Student: What surface does this 66-residue minibinder cover on GDP-mannose pyrophosphatase from a Marinimicrobia bacterium?

Target: MKKLYEEQVNSKKIFTGKLLDVYIDEVRLPDGRQAAREYIKHPGASVVIPYLGDKKIVFVRQYRYPVREVTIELPAGKIDPGENPEETIRRELIEETGYKIGELRYIFYFYPSVGYTNEKLYIFWADNLEYIGQRPDSDENIQVLKIDLDSVVEMIFDGKIKDSKTIIGVFIAEYLLENEQLREKYNIKI

Starting binder: MDPQLIFRLIAAVVALLQKIADGNGSGDEEVKELLEYASKRMDPEDYEAFARFFRRQLRRANKYRY

A model of the two together, with the target as the first chain:
Amino acid sequence: MKKLYEEQVNSKKIFTGKLLDVYIDEVRLPDGRQAAREYIKHPGASVVIPYLGDKKIVFVRQYRYPVREVTIELPAGKIDPGENPEETIRRELIEETGYKIGELRYIFYFYPSVGYTNEKLYIFWADNLEYIGQRPDSDENIQVLKIDLDSVVEMIFDGKIKDSKTIIGVFIAEYLLENEQLREKYNIKI
Amino acid sequence: MDPQLIFRLIAAVVALLQKIADGNGSGDEEVKELLEYASKRMDPEDYEAFARFFRRQLRRANKYRY
């Protein structure tokens, strides 16, 4: 591997918000020059594909202020201090949708935006869901949707769904439903 | 086969479709590269399932672009 490493020279947190911790570091480049690197430290998030059976999946509809749009997304939530990704999504699914997870399987993680954050997104599959009642935060307005897989795929391709984690999760769901050998490997019974 | 390989490939399919939709190239070389990468790392049955899935998403993308 060619030398690409950048050494941290110093680090300064320039903003502490309810959601974001923003930093500026000074780094030494491989050629010895210094540069500034702006980034957001993030604890990570969990995303779930909450499968209801009969090709139906639970989604949430909410207003996302940064893009000033109503979006349709897979349920997701930030990992709280002391939680692992599985604990996070079990809690978040109840809070956002009212569904308790019966079976949960970890799929994989990815980085949504390496250019300015260290956020990891952990994607899970869930089934044997039980509705027990929604428990949203006081400032959240979240609608729960149950959407047929074929319909949500159409929404992706006609531009109604633009959220990357949701598109990835829907494609994973489509592939899993079509691939029995892969389901067996993940102990997914549908 | 490594089951996480297929999910990383699915994420790569999404990224490629988004690049094509944004007008950042035709995607033809990237499609060829992704299929070649998959063919070398999957047994034939798994590769055919992935290739059918990938080609289906490409057809869907072209349908909505007329």

Tutor: It covers a largely hydrophobic patch of helices and a neighbouring strand, edged with charged residues, using its own first and third helices. The structures and outcomes here are all computed predictions, untested by experiment.

Student: Taking the start as the incumbent, how does predicted affinity change with P3L, D46E and R60K?

Tutor: It falls sharply. In the incumbent, P3 rests against target Y186, D46 is peripheral, and R60 contacts target V153 and F157 while forming a salt bridge with E174. The variant cannot be placed reliably, so the cause is unclear.

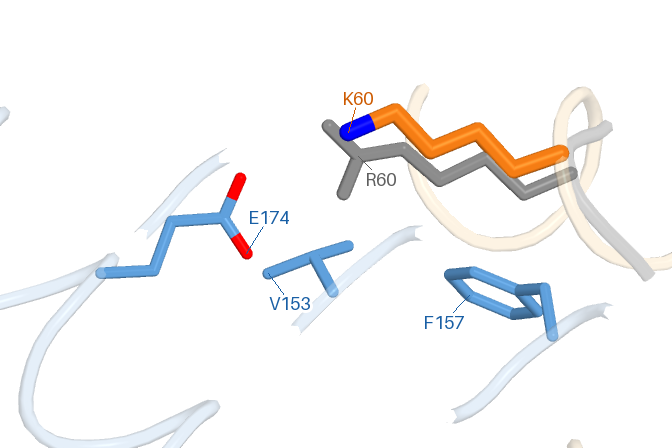
R60K beside target V153, F157 and E174, with the old side chain gray, the new one orange and target residues blue. Here and below, any dashes link polar atoms that lie close in one sampled model; only those that persist from model to model count as bonds in the text.

Student: Is the M1D, F50W and R56S variant predicted to bind better or worse?

Tutor: Worse; modelled binding drops. Serine loses R56's salt bridges to target E174 and E178, and binder Q57 loses its hydrogen bond to E174. D1 only grazes target K185, formerly a hydrogen-bond partner. These losses may outweigh W50's added packing against target Y175.

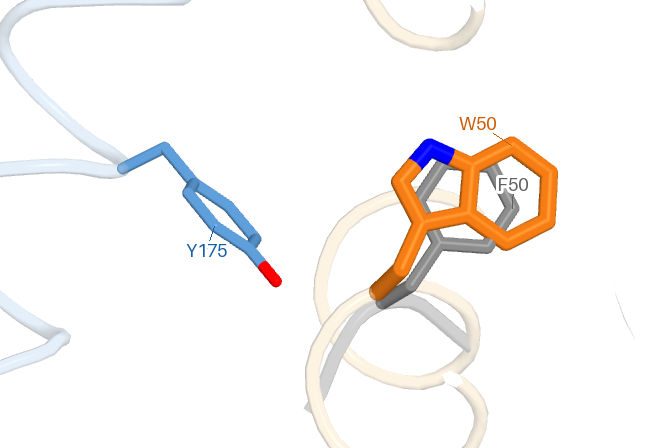
F50W beside target Y175.

Student: Does predicted binding get worse or better with V14S, L17I and E45Q?

Tutor: Worse, most likely. In helix 1, position 14 loses target I167 and position 17 loses F171. Binder Q18 picks up I167, but Q57 leaves target F157; position 45 stays marginal. Thinner coverage of the hydrophobic patch is a plausible cause.

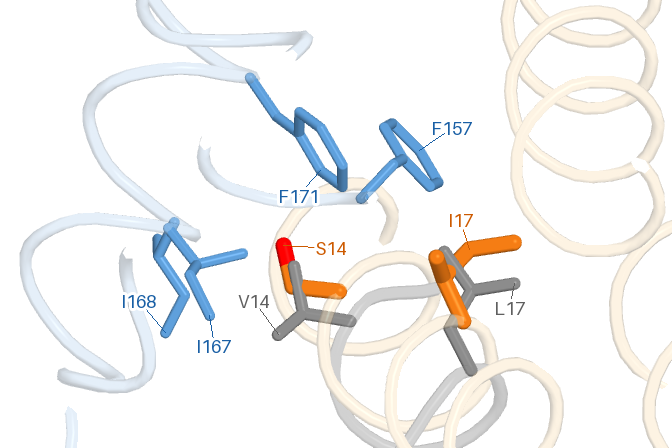
V14S and L17I with target F157, I167, I168 and F171.

Student: Would the R56H and Y64H variant bind less well than the incumbent?

Tutor: Yes, far less well by prediction, and no dependable complex emerges. Histidine is short and mostly neutral, so it probably cannot replace R56's salt bridges. It also offers less surface than Y64, which lies against target F157 and D158.

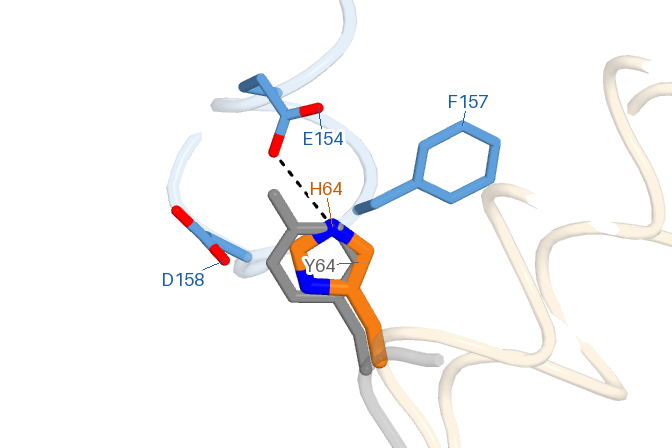
Y64H near target E154, F157 and D158.

Student: Should I expect I10V, A49S and F53Y to boost binding?

Tutor: No, expect a steep decline. The incumbent's I10 and F53 both press against target F171 and Y175, while A49 sits at the margin. Shortening one hydrophobic side chain and adding a hydroxyl to the other might disturb that cluster, but the variant's placement is too uncertain to tell.

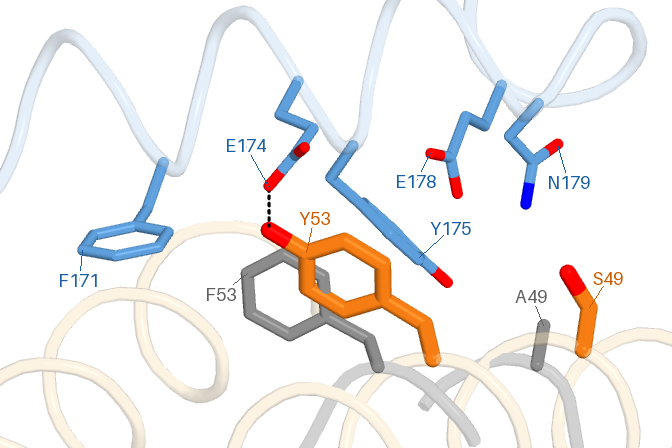
F53Y and A49S with target F171, E174, Y175, E178 and N179.

Student: Is the M1N, A11V and E45D version a better binder than the incumbent?

Tutor: Yes, it is predicted to be better, and becomes the incumbent. In helix 1, V11 keeps alanine's contact with target F108 and also reaches I168. N1 and D45 make no lasting target contacts. Valine filling a hydrophobic gap is the likeliest explanation, though the mutations are not separated.

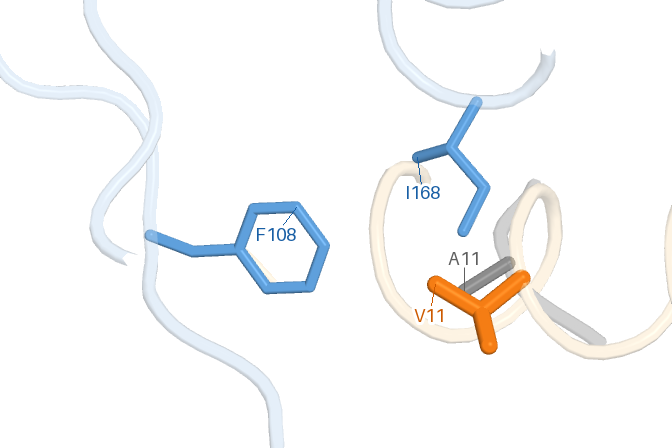
A11V with target F108 and I168.

Student: From that new incumbent, what do F50L and Y64M do to predicted affinity?

Tutor: It falls a long way. M64 retains target F157 but loses D158, and binder R60 slips off target V153. L50 keeps the backbone hydrogen bond to target Y175 and adds packing there. Losing either aromatic ring could be responsible.

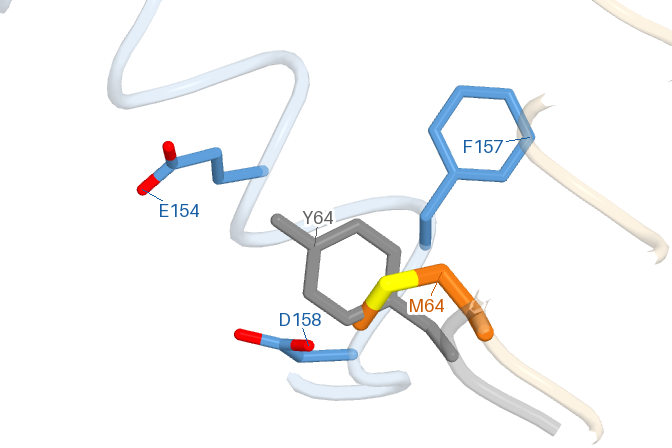
Y64M near target E154, F157 and D158.

Student: Would a variant with Q57N and R60K bind better or worse?

Tutor: Much worse; predicted binding drops. Both helix 3 positions keep their polar links to target E174, but 57 loses F157 and 60 loses V153. The original side chains seem to supply reach and packing that similar polarity alone cannot replace.

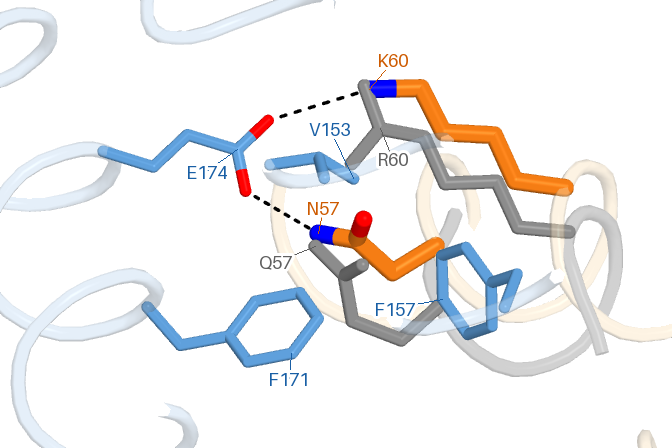
Q57N and R60K with target V153, F157, F171 and E174.

Student: Is binding expected to get worse or better with R60K, A61L and Y64R?

Tutor: Far worse, most likely. K60 again loses target V153. All three positions still touch target F157, and R64 adds salt bridges to E154 and D158. Exposed charge pairs often contribute little, which may be why they bring no rescue.

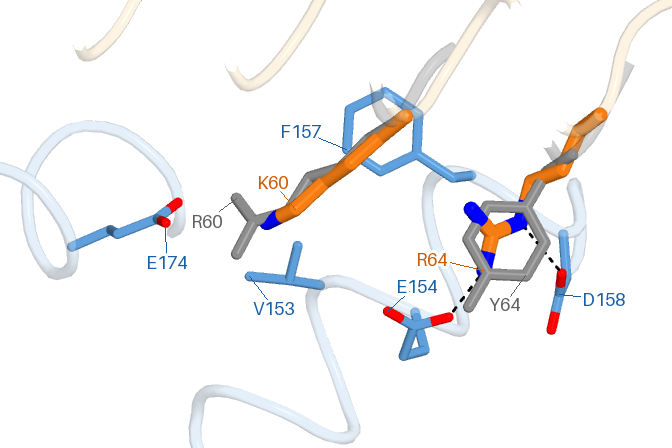
Y64R and R60K with target V153, E154, F157, D158 and E174.

Student: Would the F7V and D46Q variant bind less well?

Tutor: Yes, much less well in the model. F7, in helix 1, spans target I107, F108, I172, L182 and Y186; valine no longer reaches I172 or L182. Binder Q4 and R8 also lose packing against F108. An underfilled pocket probably outweighs gains such as Q46's hydrogen bond to target N179.

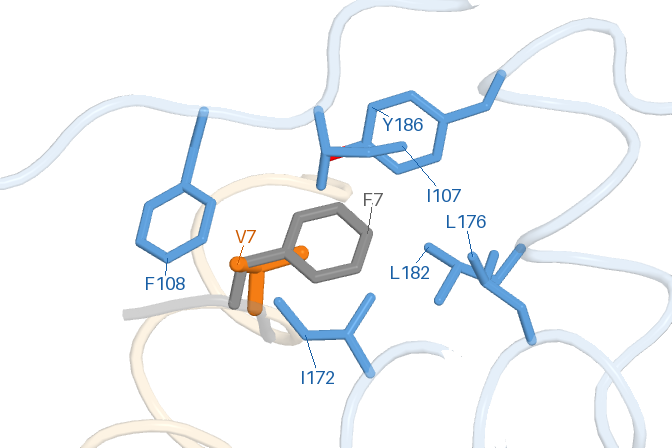
F7V among target I107, F108, I172, L176, L182 and Y186.

Student: Should I expect a boost from Q4E, V14A and R60N?

Tutor: No, expect a large decline. Position 4 loses its hydrogen bond to the backbone of target I107. A14 loses target I167 and I168, and neutral N60 gives up V153 and the E174 salt bridge. Any of these could matter.

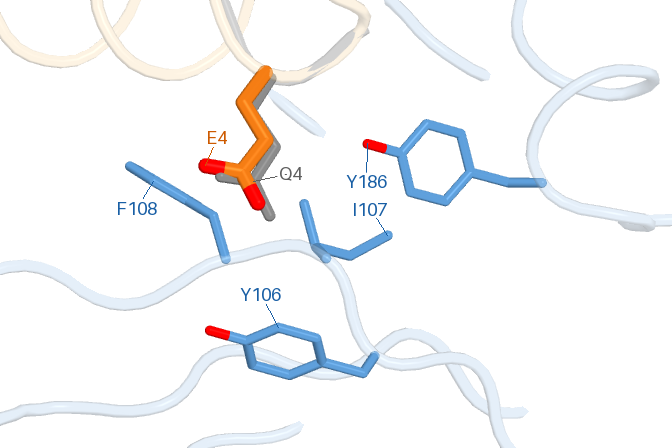
Q4E near target Y106, I107, F108 and Y186.

Student: Is the D46N and F50L version a better binder?

Tutor: No, it is predicted to be far poorer. N46 stays peripheral and L50 again adds packing against target Y175, while binder I6 and R8 lose target L182 and F108, respectively. These modest shifts do not explain so large a drop.

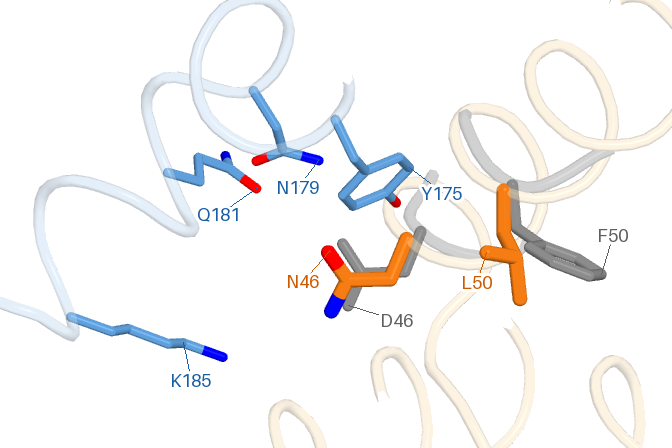
D46N and F50L with target Y175, N179, Q181 and K185.

Student: How does predicted affinity respond to R8Q and A61L?

Tutor: It rises, making this the incumbent. L61 meets target F157 as alanine did, perhaps covering the ring more fully. Q8 only brushes target F108, where arginine packed, and binder Q4 loses its hydrogen bond to target I107. The contacts do not settle which mutation helps.

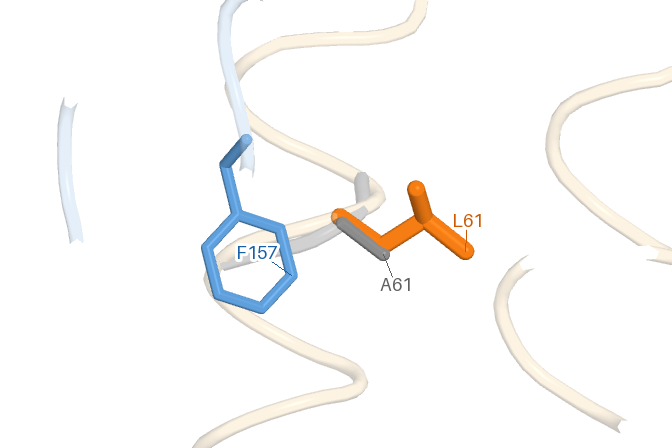
A61L beside target F157.

Student: Would adding Q8S and V14R to that design make it bind better or worse?

Tutor: Neither; predicted binding is about the same, so the incumbent stays. S8 still skims target F108. R14 keeps target I167, I168 and F171 and adds S164, while binder Y64 gains a hydrogen bond to target E154. Arginine's hydrocarbon stem may stand in for valine.

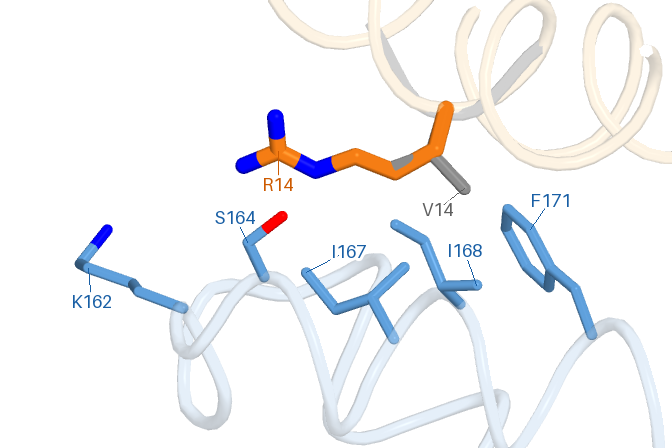
V14R among target K162, S164, I167, I168 and F171.

Student: Does modelled binding get worse or better with N1M and Y66N?

Tutor: Better, most likely, and both mutations are kept. Where N1 had no stable partner, the restored methionine lies against target Q181, L182 and K185. Binder P3 gains L182 as I6 loses it. Position 66 has no lasting target contact either way, so N-terminal packing is the more plausible contributor.

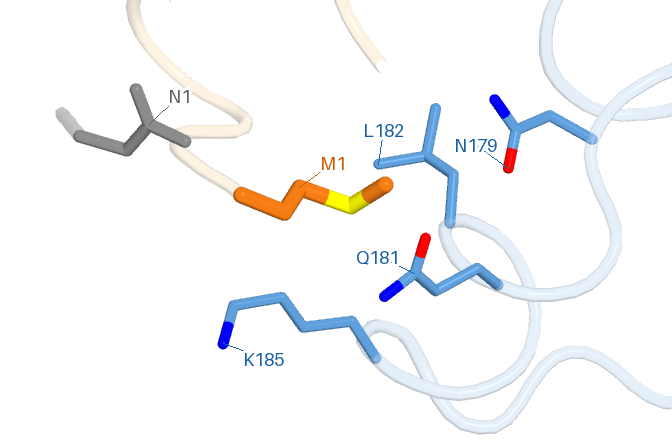
N1M near target N179, Q181, L182 and K185, with the old binder laid onto the new pose.

Student: Which design is best overall?

Tutor: That last variant, predicted to bind far better than the start. It carries R8Q, A11V, E45D, A61L and Y66N, with position 1 back to methionine.

Final binder: MDPQLIFQLIVAVVALLQKIADGNGSGDEEVKELLEYASKRMDPDDYEAFARFFRRQLRRLNKYRN

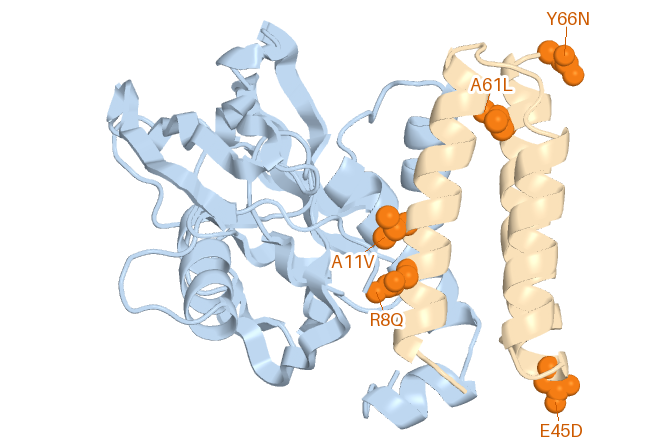
The final complex, with the target pale blue, the binder pale orange and side chains that differ from the start as orange spheres.

Student: What does this target want from a binder?

Tutor: The predictions favor hydrophobic coverage from helix 1: a large aromatic at 7, aliphatic side chains at 10, 11 and 17, and enough hydrocarbon at 14 to reach target I167 and I168. Methionine appears to suit position 1.

On helix 3, they favor phenylalanines at 50 and 53 by target Y175, and L61 and Y64 against target F157. Binder R56, Q57 and R60 engage target E174, with the latter two also supplying packing.

Because the mutations come in groups, individual preferences remain inferences. Still, the predictions argue against shrinking binder F7 or V14, replacing F50, R56 or Y64, or treating lysine as equivalent to R60.